User: The target is a MazF family transcriptional regulator from Nitrospirota.

Target sequence: MTSYDRGDVVLATLPFSGLTGIKQRPAVVVSAPHPSVDLLLLPPTSKLEHLQLGEFALADWKAAGLLFPSAIKRGLFTLDSARINRRFGRLTTADQEGLNRALRLWLGL

Starting nanobody, numbered sequentially along the chain: QVQLQESGGGLVQPGGSLRLSCAASGTTFRDNTLGWYRQAPGKERELVASINDDDRTRYAESVEGRFTISRDNVKNTLYLQMNSLKPEDTAMYYCRDFVTDSWGQGTQVTVSS

The predicted pose of the binder on its target:
Amino acid sequence: MTSYDRGDVVLATLPFSGLTGIKQRPAVVVSAPHPSVDLLLLPPTSKLEHLQLGEFALADWKAAGLLFPSAIKRGLFTLDSARINRRFGRLTTADQEGLNRALRLWLGL
Amino acid sequence: QVQLQESGGGLVQPGGSLRLSCAASGTTFRDNTLGWYRQAPGKERELVASINDDDRTRYAESVEGRFTISRDNVKNTLYLQMNSLKPEDTAMYYCRDFVTDSWGQGTQVTVSS
């Protein structure tokens, strides 16, 4: 039985922009632990240019298990946990705090 | 079953060049994030170079400007061109397909004067 915690970095099947295709991409779990239901995910991007309000580059993408410098950009997905391939990392505490600040800003909390 | 097979390692003098290859079966390298890693004796395995799904590349600082990662999607093969080799580059080199979490068995590179 696999459960996913907020801050986990997972490989998930997500829509690929521009091609309407489906690709396996990294994503950060942003939802609180829950016995069942869909997860809320934020896919990081290696495209670090032009960060907008609240978007930020991860301070330690390597510790998170990523292979590229990566940023959190605005773009929440809801996904059935069955579409998670695997967990491969976890954001550091500092980067989880950055994520929390971004979510508060974007959600008006 | 995914299988990754490295080749192209060997003995080379400092300043020399080698080209490593990693052939894949059971996975398609197209659009996958791939990497080359190395492990010297007594050290942890380290990421040397990576190429993502849109062909962006990244290199460890120690190899920047000397190594080039590339892939050939027709041959389903990943490459690492290694120029200006130094004794510090001596290691076992591994290819990895990040999507399938698959590793090759490695190919040895030895740079000695």
């Amino acid at each position: 039985m696999t459960s996913y915690d907020r801050g986990d970095v997972v490989l998930a099947t997500l829509p690929f922009s521009g091609l309407t295709g489906i690709k396996q991409r990294p994503a950060v779990v942003v939802s609180a632990p829950h016995p069942s239901v869909d997860l809320l995910l934020l896919p990081p991007t290696s495209k670090l240019e032009h960060l907008q309000l609240g978007e930020f580059a991860l301070a330690d993408w390597k510790a998170a298990g990523l292979l590229f410098p990566s940023a959190i950009k605005r773009g929440l997905f809801t996904l059935d946990s069955a579409r998670i391939n695997r967990r491969f990392g976890r954001l550091t505490t500092a980067d989880q705090e950055g994520l929390n600040r971004a979510l508060r800003l974007w959600l008006g909390l | 079953q995914v299988q990754l097979q490295e080749s192209g390692g060997g003995l080379v003098q400092p300043g020399g060049s080698l080209r490593l290859s990693c052939a894949a079966s059971g996975t398609t390298f197209r659009d996958n994030t791939l990497g080359w890693y190395r492990q010297a004796p007594g050290k942890e395995r380290e990421l040397v170079a990576s190429i993502n799904d849109d062909d962006r590349t990244r290199y460890a600082e120690s190899v920047e400007g000397r190594f080039t990662i590339s892939r050939d999607n027709v041959k389903n093969t990943l490459y690492l061109q290694m120029n200006s080799l130094k004794p510090e580059d001596t290691a076992m080199y591994y290819c990895r397909d990040f999507v399938t979490d698959s590793w090759g068995q490695g190919t040895q590179v030895t740079v000695s004067s």

All structures and effects here are a model's predictions, plausible but unverified by experiment.

The first variant changes the nanobody's serine 50 to tyrosine and aspartate 54 to tryptophan. In CDR2, Ser50 hydrogen-bonds to the target's Leu67 backbone and rests against Phe68, while Asp54 grazes Lys47. Is predicted binding increased, decreased or unchanged?

Reply: Greatly decreased, and the model cannot place the nanobody reliably. A ring may not fit where the small serine sits, though tryptophan could also contribute.

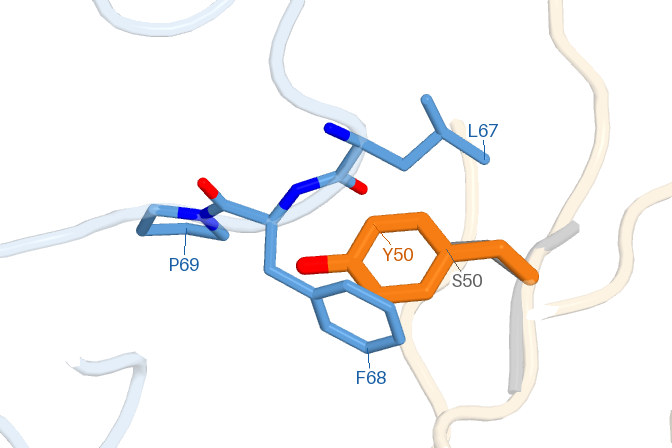
Serine 50 to tyrosine, overlaid on the earlier pose near target Leu67, Phe68 and Pro69, with the old side chain gray, the new orange and the target blue. Each close-up shows one of several predicted models, with close polar atoms joined by dashes; only those that persist from model to model count as bonds in the text.

User: Next come asparagine 52 to glycine and threonine 57 to valine. Asn52 hydrogen-bonds to target Ser46 and contacts Phe68, which Thr57 brushes. Does this variant retain less affinity?

Reply: Yes, less is predicted, and the pose is uncertain. Losing the hydrogen bond may matter in this design. The start remains the current lead.

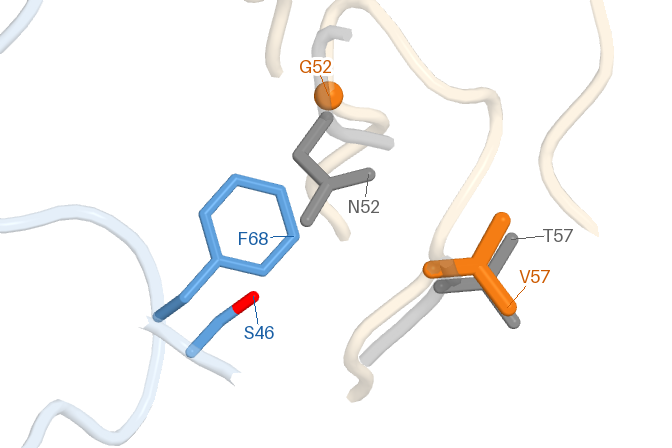
Asparagine 52 to glycine and threonine 57 to valine, with target Ser46 and Phe68.

User: Take threonine 33 to isoleucine and aspartate 101 to asparagine. Thr33 in CDR1 contacts target Leu67, and Asp101 in CDR3 contacts Arg86. Is this a better binder?

Reply: Yes, it is predicted to be better and becomes the current lead. Ile33 meets target Pro26, while Asn101 stays against Arg86. Extra nonpolar contact may help, but neither mutation is tested alone.

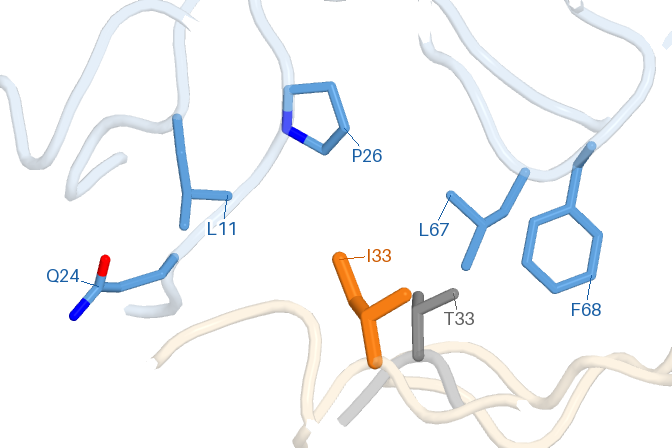
Threonine 33 to isoleucine, with target Pro26, Leu67 and Phe68.

User: Asn52 now touches target Phe68, and Arg58 in CDR2 touches Phe68 and Pro69. With asparagine 52 to aspartate and arginine 58 to tyrosine, does the binder become less sticky?

Reply: No, it is modelled as much stickier, and both mutations carry forward. Asp52 keeps Phe68, and Tyr58 lies against Trp61, Phe68 and Pro69. The nanobody's framework Leu47 also reaches Trp61, and its Asp54 forms a salt bridge with Lys23. Probably the ring suits this nonpolar patch and the added acid suits the basic residues nearby.

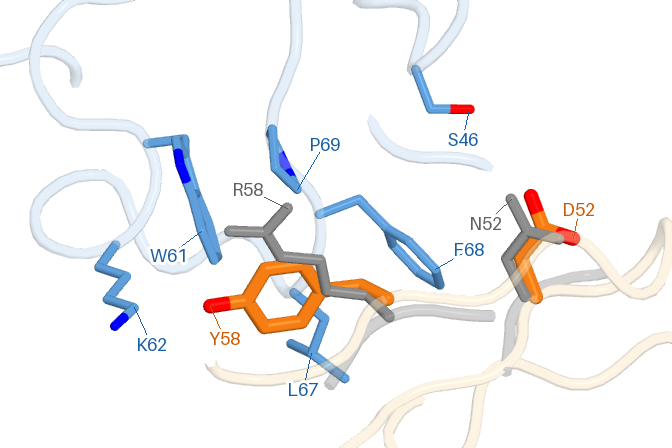
Arginine 58 to tyrosine and asparagine 52 to aspartate, with target Trp61, Phe68 and Pro69.

User: Do threonine 57 to lysine and tyrosine 58 to valine compromise binding? Thr57 skims target Phe68, and Tyr58 covers Trp61, Phe68 and Pro69.

Reply: Yes, severely, by prediction. Lys57 finds no lasting partner, and both Val58 and the nanobody's Leu47 lose Trp61. Valine is probably too short to span the patch.

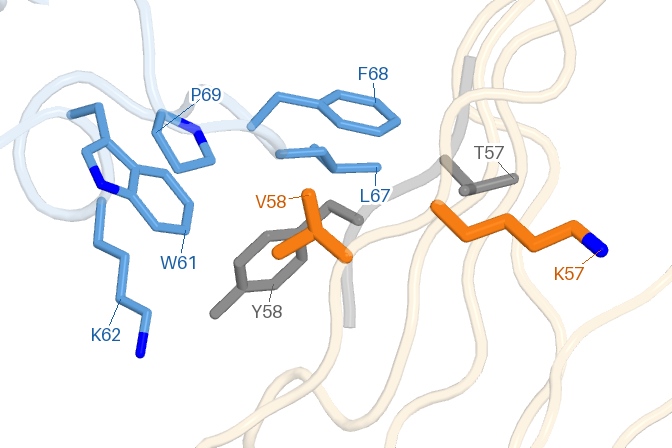
Tyrosine 58 to valine and threonine 57 to lysine, with target Trp61, Phe68 and Pro69.

User: Asp52 contacts target Phe68, and Thr100 in CDR3 grazes Arg86. Where do aspartate 52 to phenylalanine and threonine 100 to tyrosine stand against the current lead?

Reply: Far behind in predicted binding. Tyr100 makes no stable contact. Phe52 reaches target Arg25, Pro26 and Phe68, but the nanobody's Ser50 loses Phe68, and Asp53 and Asp54 lose their salt bridges to Lys23. The ring may displace its neighbors.

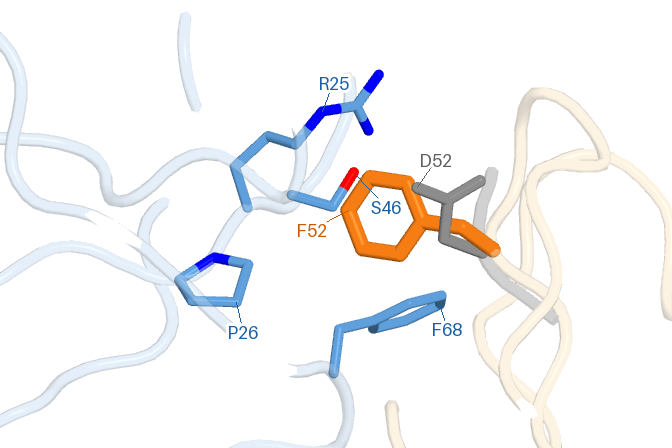
Aspartate 52 to phenylalanine, with target Arg25, Pro26 and Phe68.

User: Classify the effect of aspartate 31 to arginine and serine 50 to phenylalanine. Asp31 in CDR1 brushes target Lys23, while Ser50 bonds to Leu67's backbone and touches Phe68.

Reply: Predicted binding is greatly decreased, with no trustworthy pose. Again a ring at 50 may crowd the interface, and arginine could repel Lys23.

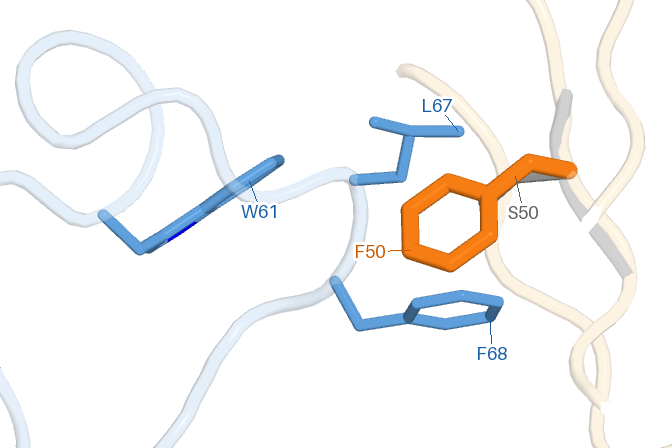
Serine 50 to phenylalanine, overlaid on the earlier pose near target Trp61, Leu67 and Phe68.

User: Tyr58 covers the target's Trp61 patch. Phe98 in CDR3 contacts Leu11, Leu67 and Phe88, with a backbone bond to Arg86. Do tyrosine 58 to methionine and phenylalanine 98 to tyrosine leave less affinity?

Reply: Yes, far less is expected. Met58 keeps its partners, but the nanobody's Leu47 loses Trp61. Tyr98 bonds to the target's Gly65 backbone and loses Leu11, while neighboring Val99 shifts its backbone bond from Arg86 to Asn85. The hydroxyl may pull CDR3 out of position, although methionine could share the blame.

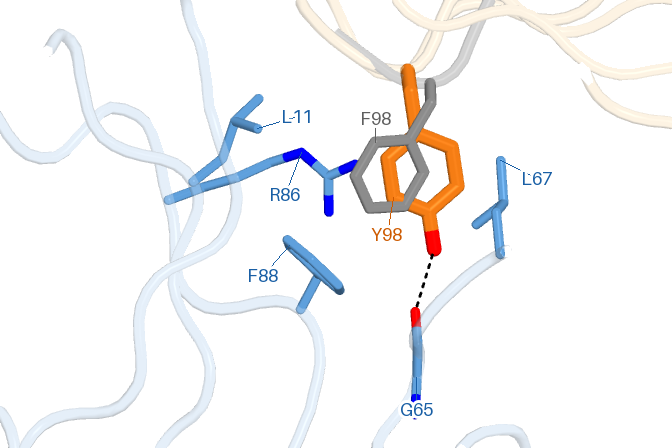
Phenylalanine 98 to tyrosine, with target Leu11, Gly65, Leu67, Arg86 and Phe88.

User: Do isoleucine 51 to threonine and asparagine 101 to tyrosine make a better binder? Ile51 skims target Phe68, and Asn101 rests on Arg86.

Reply: No, a much poorer one is predicted. Thr51 still skims Phe68 and Tyr101 adds Phe88, but the nanobody's Asp53 and Asp54 lose contacts with Lys23. A shift in the pose may outweigh the gain.

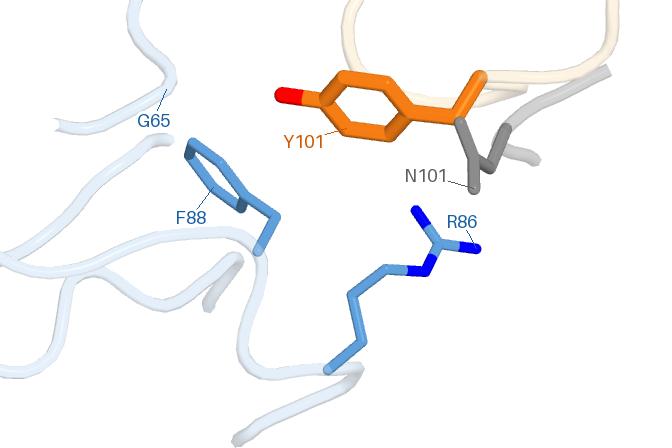
Asparagine 101 to tyrosine, with target Arg86 and Phe88.

User: Leu34 grazes target Leu67, and Arg56 in CDR2 touches Ser46 near the like-charged Arg25. Do leucine 34 to phenylalanine and arginine 56 to lysine make the binder less sticky?

Reply: No, it is modelled as about equally sticky, so the current lead stays. Phe34 remains peripheral, and Lys56 touches Ser46 and Phe68. Keeping the positive charge may explain the similar result.

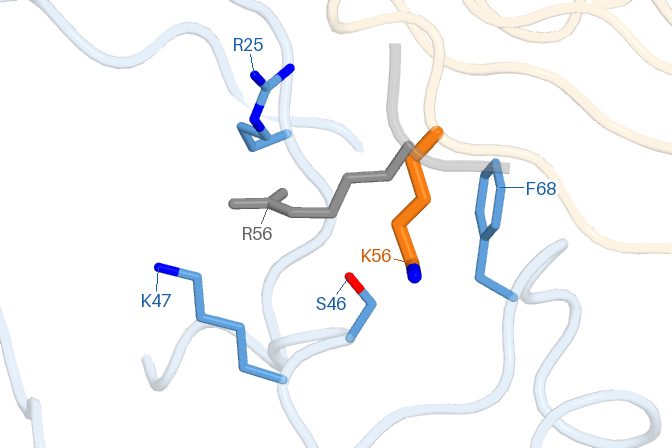
Arginine 56 to lysine, with target Arg25, Ser46 and Phe68.

User: Do aspartate 52 to glycine and threonine 57 to valine compromise binding? Asp52 lies against target Phe68, which Thr57 only brushes.

Reply: No, predicted binding roughly matches the current lead, which is kept. Both new residues only graze Phe68. The same replacements hurt the starting design, so the improved interface may depend less on position 52.

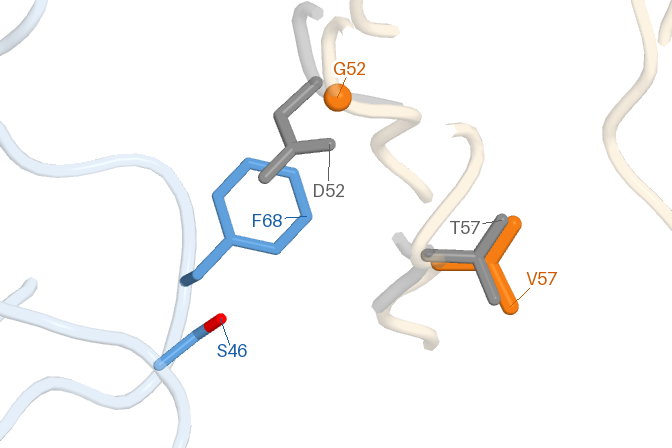
Aspartate 52 to glycine and threonine 57 to valine, with target Ser46 and Phe68.

User: Arg30 in CDR1 has no lasting target contact, and Arg56 sits by target Ser46 and Arg25. Where do arginine 30 to lysine and arginine 56 to serine stand?

Reply: Ahead in predicted binding, making this the current lead. Lys30 also lacks a partner, but Ser56 hydrogen-bonds to target Lys47. The nanobody's Asp52 gains a salt bridge with Arg25, though Asp54 loses its bridge to Lys23. Relief of charge repulsion is a likely reason.

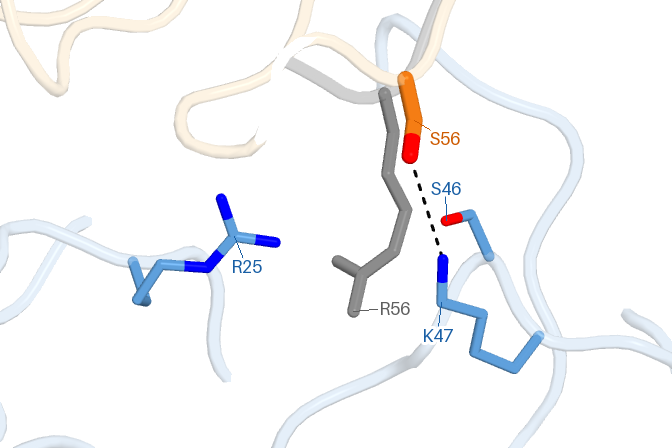
Arginine 56 to serine, with target Arg25, Ser46 and Lys47.

User: Classify isoleucine 33 to phenylalanine with asparagine 101 to glutamine. Ile33 now lightly touches target Gln24 through Pro26, Leu67 and Phe68, while Asn101 contacts Arg86.

Reply: Computed binding is greatly decreased. Phe33 meets Pro26, and Gln101 only skims Arg86 and Phe88. Despite gains elsewhere, the nanobody's Ser50 packs less against Leu67 and Asp52 loses its Arg25 bridge, suggesting that the added bulk unsettles the fit.

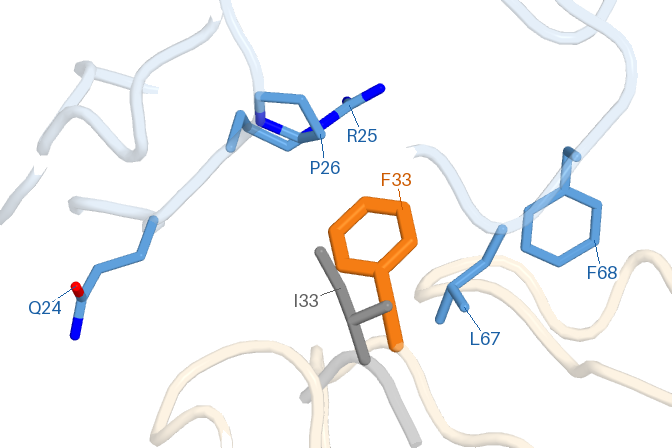
Isoleucine 33 to phenylalanine, with target Arg25, Pro26, Leu67 and Phe68.

User: Arg96 in CDR3 sits near the like-charged target Arg86, which Asn101 touches. Do arginine 96 to lysine and asparagine 101 to threonine leave less affinity?

Reply: Yes, much less is predicted. Lys96 has no stable target contact and Thr101 keeps Arg86, but the nanobody's Phe98 and Val99 both lose Leu11. The original pair may support the loop's shape.

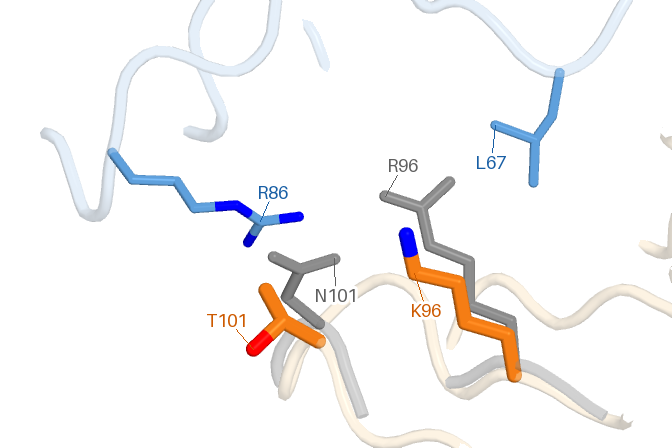
Asparagine 101 to threonine and arginine 96 to lysine, with target Leu67 and Arg86.

User: Do isoleucine 51 to leucine and tyrosine 58 to leucine make a better binder? Ile51 grazes target Phe68, and Tyr58 covers Trp61, Phe68 and Pro69.

Reply: No, it is predicted to be far poorer. Both leucines keep the same partners, so the contacts don't explain it. A flat ring may simply fit better at 58.

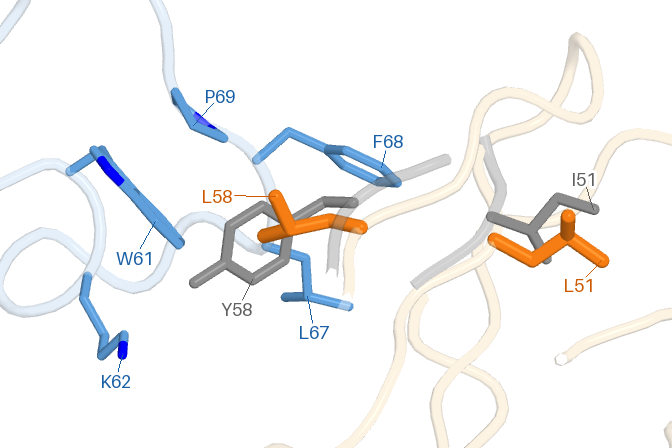
Tyrosine 58 to leucine and isoleucine 51 to leucine, with target Trp61, Phe68 and Pro69.

User: Asp54 now forms a salt bridge with target Lys47, and Tyr58 holds the same patch. With aspartate 54 to histidine and tyrosine 58 to phenylalanine, is the binder less sticky?

Reply: Yes, less sticky in the model. Phe58 keeps all three partners, while His54 only brushes Lys23. The lost bridge or the missing hydroxyl could be responsible.

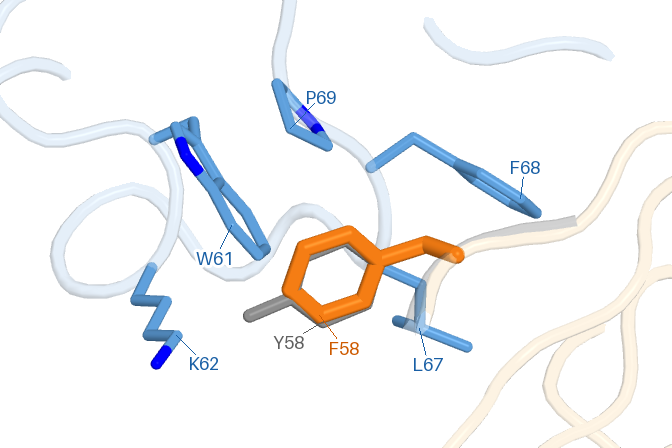
Tyrosine 58 to phenylalanine, with target Trp61, Phe68 and Pro69.

User: Do tyrosine 58 to arginine and phenylalanine 98 to threonine compromise binding? Tyr58 sits on the target's Trp61 patch, and Phe98 against Leu11, Leu67 and Phe88.

Reply: Yes, predicted binding falls sharply, and no dependable pose emerges. Removing both rings probably strips away much of the nonpolar contact.

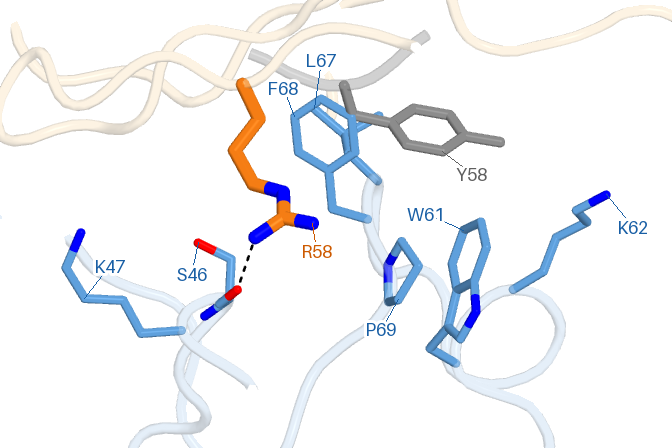
Tyrosine 58 to arginine, with target Trp61, Phe68 and Pro69.

User: Which design is best overall, and what does this target want?

Reply: The best carries Lys30, Ile33, Asp52, Ser56, Tyr58 and Asn101. It is predicted to bind far better than the start, with a confidently modelled interface.

Final sequence: QVQLQESGGGLVQPGGSLRLSCAASGTTFKDNILGWYRQAPGKERELVASIDDDDSTYYAESVEGRFTISRDNVKNTLYLQMNSLKPEDTAMYYCRDFVTNSWGQGTQVTVSS

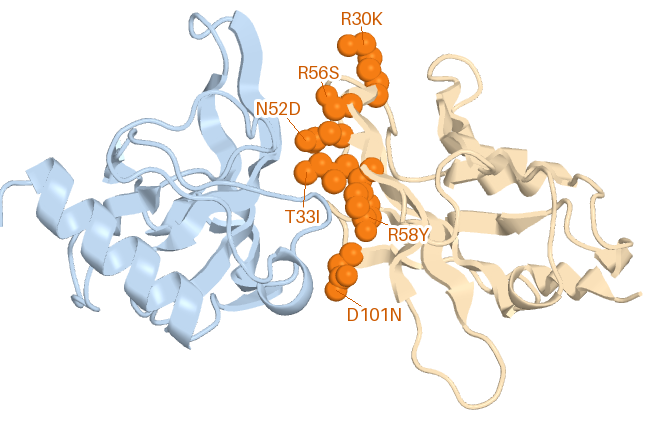
The final complex, with the target pale blue, the binder pale orange and the changed side chains as orange spheres.

The predictions favor two aromatic anchors on the nanobody: Tyr58, helped by Leu47, on the target's Trp61, Phe68 and Pro69 patch, and Phe98 against Leu11, Leu67 and Phe88. A small Ser50 bonds to the target's Leu67 backbone, while the backbones of Phe98 and Val99 hold Arg86.

Facing the target's basic Lys23, Arg25 and Lys47, they favor aspartates at 52 to 54, though 52 can tolerate glycine, and a small, neutral serine at 56. Ile33, Arg96 and Asn101 also appear worth keeping.

They disfavor rings at 33, 50, 52 and 101, nonaromatic side chains at 58, and polar replacements at 98. Because every mutation came in a pair, these preferences for single positions remain inferences.